Designing a minibinder against cell wall protein PhiA from Clavicipitaceae

Target sequence: MKFTTVSLALAGTTLAAPPNTQAFDIMALRSASPIHFAALSASRGSFFLNLPKQNAQCKGDNNRATLYLQGSKLFLYSDEAKPQQVFVDRSGMGQGKIGYLTDVATLPRYGELEGWSITGDGNLVFHGKILQACPNSIDGAWSVWAGEVVNPAGNKGCLGFSPRKLPNDKPVSCVYN

Starting binder sequence: MKHVTDEEAEKLHKSKGINWEFIKSTLERMAKSDRKEFVEEIFADEPELKKLLLAFVKQLNEKE

The predicted pose of the binder on its target:
């Protein structure tokens, strides 16, 4: 009874970020724009700039999305639950949506999980392209979309931005809503 | 400059759209050795913001 299994079973589940994870936050860079220096947040299955409150369930004070890469895959940081994985749907139905999910079985039909990287200049890109943000979303925030889709979901006034990596050595574990 | 004041933080927020709590916590969570280089790179074209943030980094590094 004593030699259990407990450690083996728990070690096999991979419920949290891997050891030695380099977590980071994102700052949007677009000079002379309302989104310059804006923080990236995750809420309601989507990403935003300048969202006043993301309302994630965190083990501490955190009002921005903390992320990590695992190969070309991007995740929201958590040290307890299944990681929430970022996807992009560049199809005509997805319109360049960037979302996240806990269960890969819920991935949209044309959702893509791979293609994320950090450039030599420290920018988070998807298939080598920066992102865009569209104004007039919830609470005055800008919604974040894949950069190559023109007027995603009929949004107007969208701006491309460089998603600059902000290294985070003290990541706060959150479950994003 | 050894201390970034609340007045300076408000100027950062109002003039550039940057949230002071965001940049402050970003620097606090960043490795000590990365803070100066980050500020010099990101705020290279914002010399007054850069000067204020470098003073804050010096204060923060001395505290840690």
């Amino acid at each position: 009874m004593k030699f259990t299994t407990v450690s083996l079973a728990l070690a096999g589940t991979t419920l949290a970020a891997p050891p030695n994870t380099q977590a980071f936050d994102i700052m949007a860079l677009r000079s002379a724009s309302p989104i310059h220096f804006a923080a990236l947040s995750a809420s309601r299955g989507s990403f935003f700039l300048n969202l006043p409150k993301q309302n994630a369930q965190c083990k501490g004070d955190n009002n921005r999305a903390t992320l990590y890469l695992q190969g070309s895959k991007l995740f929201l940081y958590s040290d307890e639950a299944k990681p929430q994985q970022v996807f992009v749907d560049r199809s005509g139905m997805g319109q360049g949506k960037i979302g996240y999910l806990t269960d890969v079985a819920t991935l949209p039909r044309y959702g893509e999980l791979e293609g994320w990287s950090i450039t030599g200049d420290g920018n988070l890109v998807f298939h080598g392209k920066i992102l865009q943000a569209c104004p007039n979303s919830i609470d005055g925030a800008w919604s974040v979309w894949a950069g190559e889709v023109v007027n995603p979901a009929g949004n107007k006034g969208c701006l491309g931005f460089s998603p600059r990596k902000l290294p985070n050595d003290k990541p706060v574990s959150c479950v994003y809503n | 400059m050894k201390h970034v004041t609340d007045e300076e933080a408000e100027k950062l927020h109002k003039s550039k759209g940057i949230n002071w709590e965001f940049i402050k916590s970003t620097l606090e969570r960043m490795a000590k050795s990365d803070r100066k280089e980050f500020v010099e790179e990101i705020f290279a074209d914002e010399p007054e913001l850069k000067k204020l943030l470098l003073a804050f980094v010096k204060q923060l590094n001395e505290k840690e």

Nothing here was measured in a lab: every structure and every effect is a computed prediction.

Round 1. Problem: Binder R29, in helix 2, hydrogen-bonds to target N62 and the backbones of D61 and D169, packs against N168 and K170, and lies near the like-charged R64. What does R29K do? Solution: It is predicted to be neutral, so the starting design remains the incumbent. Lysine keeps the target N168 and D169 contacts but gives up D61, N62 and K170, suggesting that these three are dispensable.

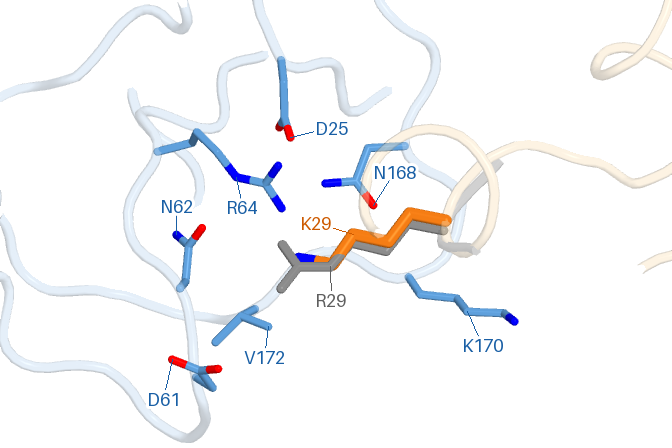
R29K, with the old side chain in gray, the new one in orange, and target residues including D61, N62, R64 and N168 in blue. These views use one predicted model apiece and draw its polar contacts as dashes; the discussion ignores those that don't recur across predictions.

Round 2. Problem: Does R29N, which removes the charge from that same arginine beside target R64, change the picture? Solution: The modelled interaction is about as strong as before, and the incumbent stays. Asparagine retains only the packing on target N168 and the backbone bond to D169. Relief from repulsion may offset the lost contacts, or this side chain may simply matter little.

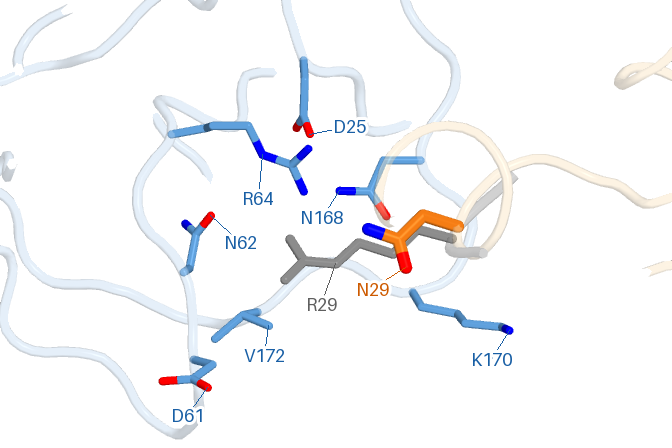
R29N among target D61, N62, R64, N168 and K170.

Round 3. Problem: Binder E41, in helix 3, forms a salt bridge with target R164. How does E41M fare? Solution: It performs on a par with the incumbent in silico and is not kept. Methionine only grazes R164, so the salt bridge seems to contribute little.

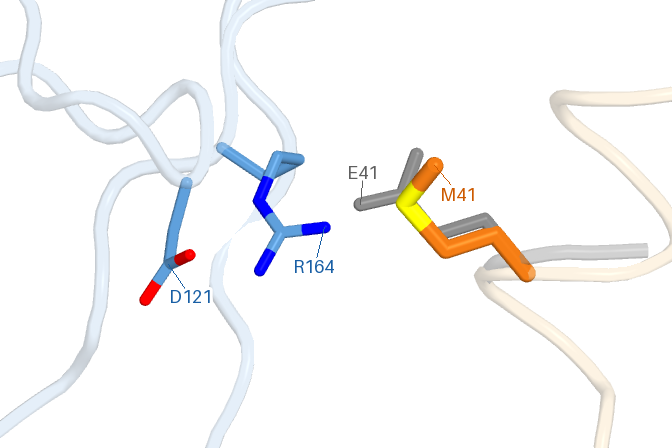
E41M with target D121 and R164.

Round 4. Problem: Binder F22, in helix 2, packs against target M27, A39, R64 and L166, with a backbone hydrogen bond to R64. The binder's loop residue A31 just brushes target D169. What follows from F22Y/A31V? Solution: The modelled interaction gets much weaker, and both are discarded. Y22 bonds to the backbone of target I26 and touches A38, but loses L166 and the R64 bond, while V31 packs on D169. The hydroxyl may pull the ring out of position, though the pairing prevents blaming either substitution alone.

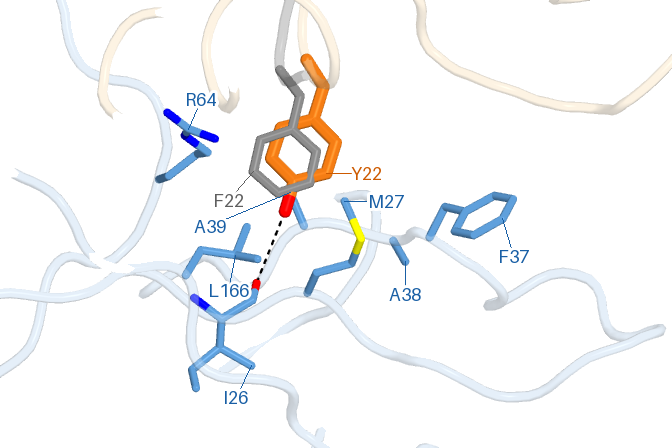
F22Y with target I26, M27, A39, R64 and L166.

Round 5. Problem: Can F22I reproduce the phenylalanine's packing on target M27, A39, R64 and L166? Solution: It is predicted to be strongly deleterious and is dropped. Of those four, isoleucine packs only on A39, although the backbone bond to R64 survives. A short, branched side chain probably cannot span the surface that the flat ring covers.

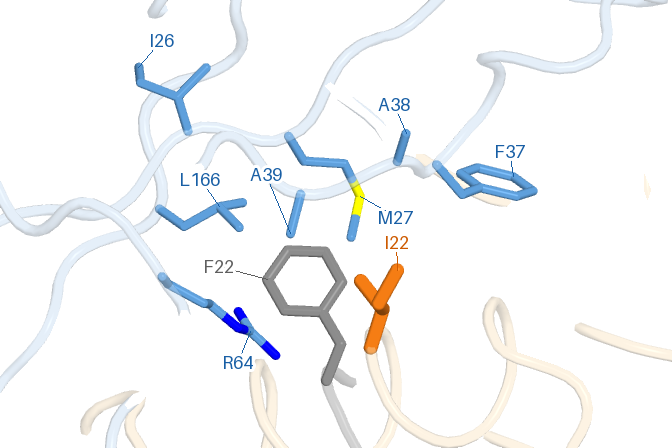
F22I with target M27, A39, R64 and L166.

Round 6. Problem: Binder E28, in helix 2, makes a backbone hydrogen bond to target K170, and the binder's terminal E64 forms a salt bridge with the same lysine. What is the effect of E28M/E64R? Solution: The pair underperforms the incumbent in silico and is rejected. Neither new residue holds a steady target contact. Removing two negative charges and adding a positive one plausibly suits K170 poorly, but the two effects cannot be separated.

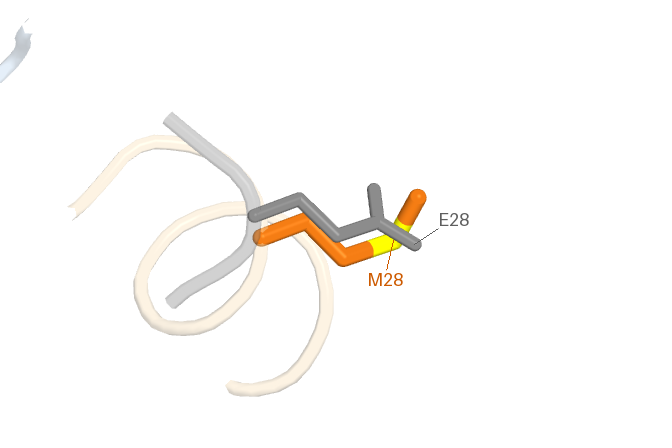
E28M, with no target residue near enough to be drawn.

Round 7. Problem: In helix 2, binder S25 hydrogen-bonds to target R64, and binder T26 packs on target L166. What happens with S25T/T26S? Solution: The pair is expected to enhance affinity and becomes the incumbent. T25 keeps the bond to R64, and S26 trades the L166 packing for another bond to R64. Two hydroxyls holding one arginine could explain the gain, although neither substitution is tested alone.

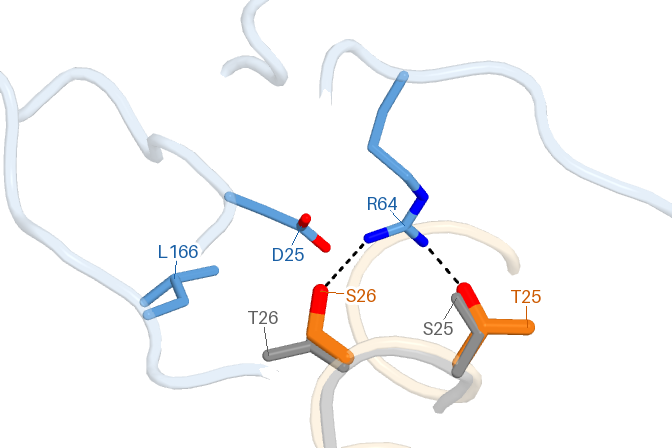
S25T/T26S with target D25, R64 and L166.

Round 8. Problem: Binder A31 sits in a loop, in marginal contact with target D169. How does A31K compare? Solution: Predicted affinity is essentially unchanged, so alanine stays. Lysine packs against D169 without forming a salt bridge, so a nearby opposite charge is apparently not enough.

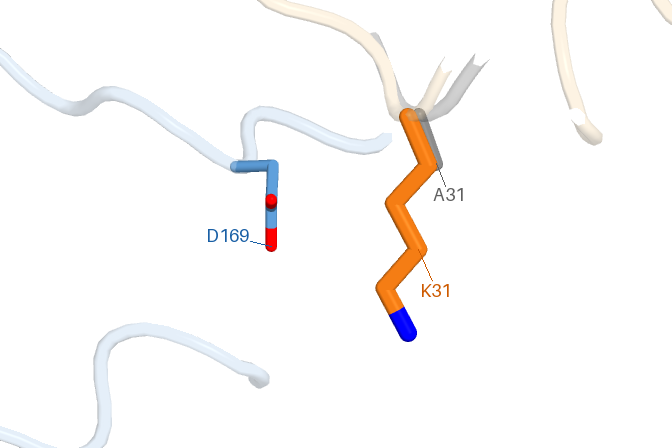
A31K beside target D169.

Round 9. Problem: Binder F22 rests on target M27, A39, R64 and L166, while binder F43, in helix 3, packs on target F37. What does F22Y/F43I do? Solution: It is expected to reduce affinity sharply, and the incumbent stands. Y22 again bonds to the target I26 backbone and loses L166 and the R64 bond. I43 still touches target F37, but binder I42 no longer does. Both hydrophobic patches seem disturbed, with each substitution's share unknown.

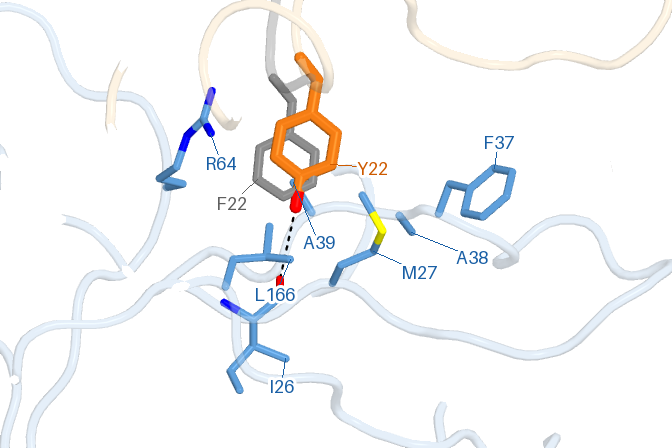
F22Y with target I26, M27, F37, A39, R64 and L166.

Round 10. Problem: In the incumbent, binder F38 of helix 3 packs on target M27 and L166. What comes of F38S? Solution: The variant underperforms by a wide margin in silico and is set aside. It cannot be placed reliably on the target, so there are no new contacts to read. A small polar residue presumably leaves this hydrophobic patch uncovered and may also loosen the binder's own packing.

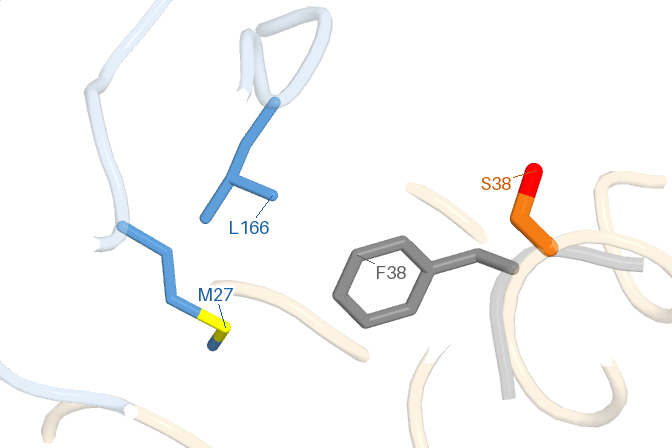
F38S, laid onto the earlier design's pose, with target M27 and L166.

Round 11. Problem: Binder E41 pairs with target R164. What if E41D shortens the side chain while keeping its charge? Solution: The substitution is predicted to be neutral and is not adopted. Aspartate preserves the salt bridge. Taken with round 3, this suggests that neither length nor charge is critical here.

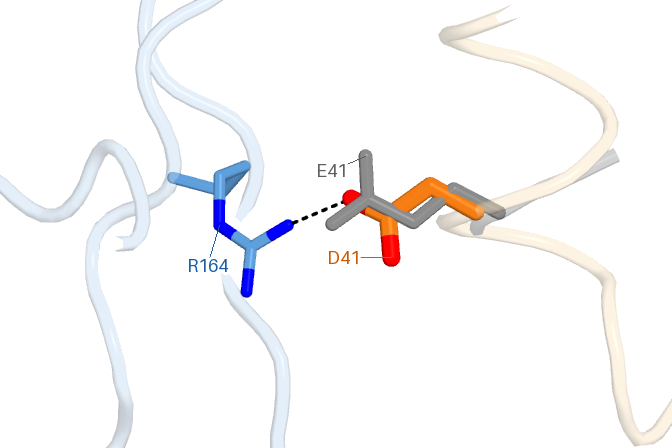
E41D beside target R164.

Round 12. Problem: Binder F22 covers target M27, A39, R64 and L166, and binder I42, in helix 3, packs on target L29, F37 and R164. How does F22M/I42V fare? Solution: The modelled interaction becomes far weaker, and neither is kept. M22 loses L166, and V42 reaches only R164. Thinner hydrophobic packing at both sites is the likely cause, though either could dominate.

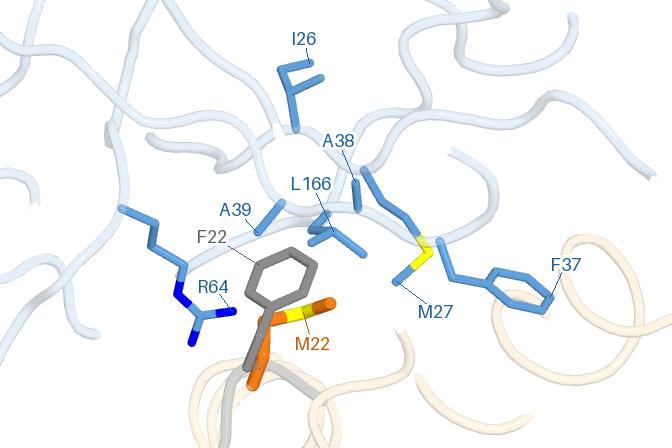
F22M with target M27, A39, R64 and L166.

Round 13. Problem: F22W sets a larger ring where phenylalanine meets target M27, A39, R64 and L166. What is the result? Solution: It is predicted to be deleterious, leaving the incumbent in place. Tryptophan packs on target A38, A39 and R64 but misses M27 and L166, and binder T25 and S26 both lose their bonds to R64. The bulkier ring appears to sit differently and disrupt its neighbours.

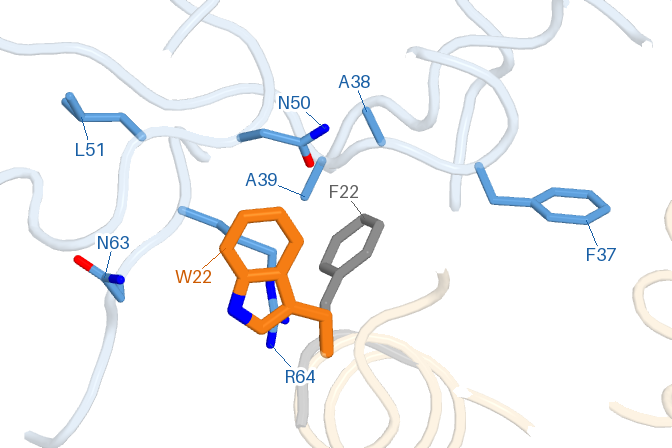
F22W with target F37, A38, A39 and R64.

Round 14. Problem: Binder I18, in a loop, packs on target F37. What does trimming it by one carbon, with I18V, do? Solution: The variant outperforms the incumbent in silico and replaces it. Valine packs on the same F37, so the contacts do not explain the gain.

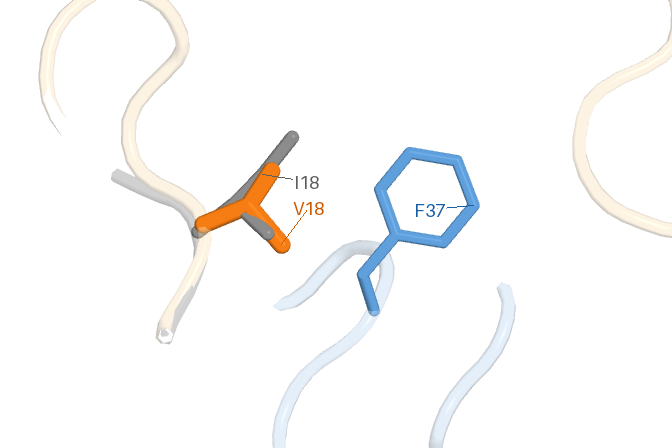
I18V beside target F37.

Round 15. Problem: Binder F38 still lies against target M27 and L166. How does F38A, small but nonpolar, compare? Solution: It is expected to reduce affinity and is not carried forward. Alanine makes no lasting target contact. Binder M30 now touches L166, but binder I42 loses target L29. As with serine, the missing bulk is the probable cause.

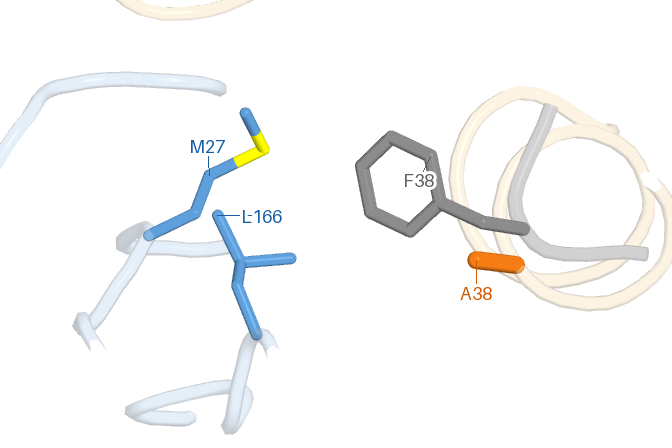
F38A with target M27 and L166.

Round 16. Problem: What does F22Y do on its own to the ring that packs on target M27, A39, R64 and L166? Solution: The modelled interaction gets weaker, so phenylalanine stays. Tyrosine keeps all four contacts and the backbone bond to R64, and adds a bond to the target I26 backbone. Lost contacts therefore cannot account for this result. Burying a hydroxyl may cost more than its hydrogen bond returns, which would also fit rounds 4 and 9.

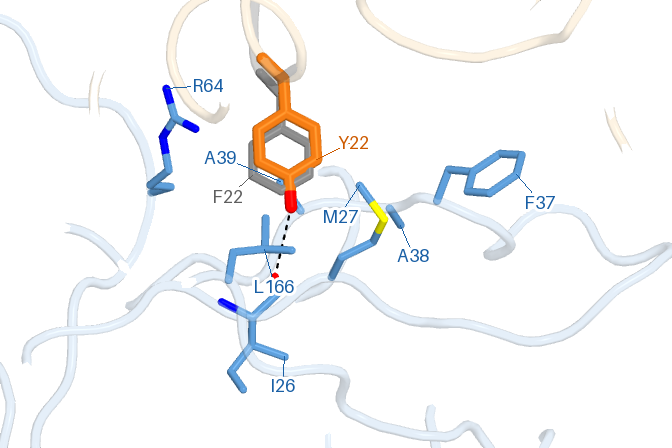
F22Y with target I26, M27, A39, R64 and L166.

The best design overall carries I18V/S25T/T26S. It far outperforms the starting design in silico, and its interface is predicted with confidence.

Final binder sequence: MKHVTDEEAEKLHKSKGVNWEFIKTSLERMAKSDRKEFVEEIFADEPELKKLLLAFVKQLNEKE

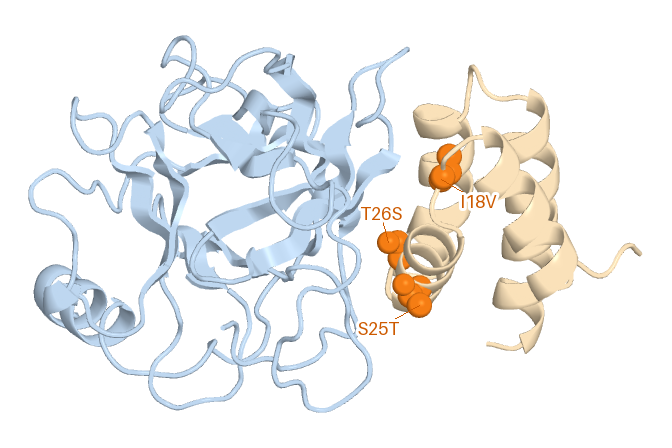
The final complex, with the target in pale blue, the binder in pale orange and the side chains that differ from the start as orange spheres.

The predictions favor phenylalanine at binder positions 22 and 38, covering the hydrophobic surface around target M27 and L166. Smaller residues fare poorly at both, as do tyrosine and tryptophan at 22. They also favor small hydroxyl side chains, T25 and S26, bonding to target R64, and valine over isoleucine at binder position 18 against target F37.

Binder I42 and F43 complete the packing on target F37, and binder E28 and E64 meet target K170. Shrinking the former or removing the latter's negative charges looks best avoided, although these were only tested in combinations. Binder positions 29, 31 and 41 tolerate the substitutions tried, so the predictions put hydrophobic fit and the bonds to R64 ahead of charge changes at those three sites.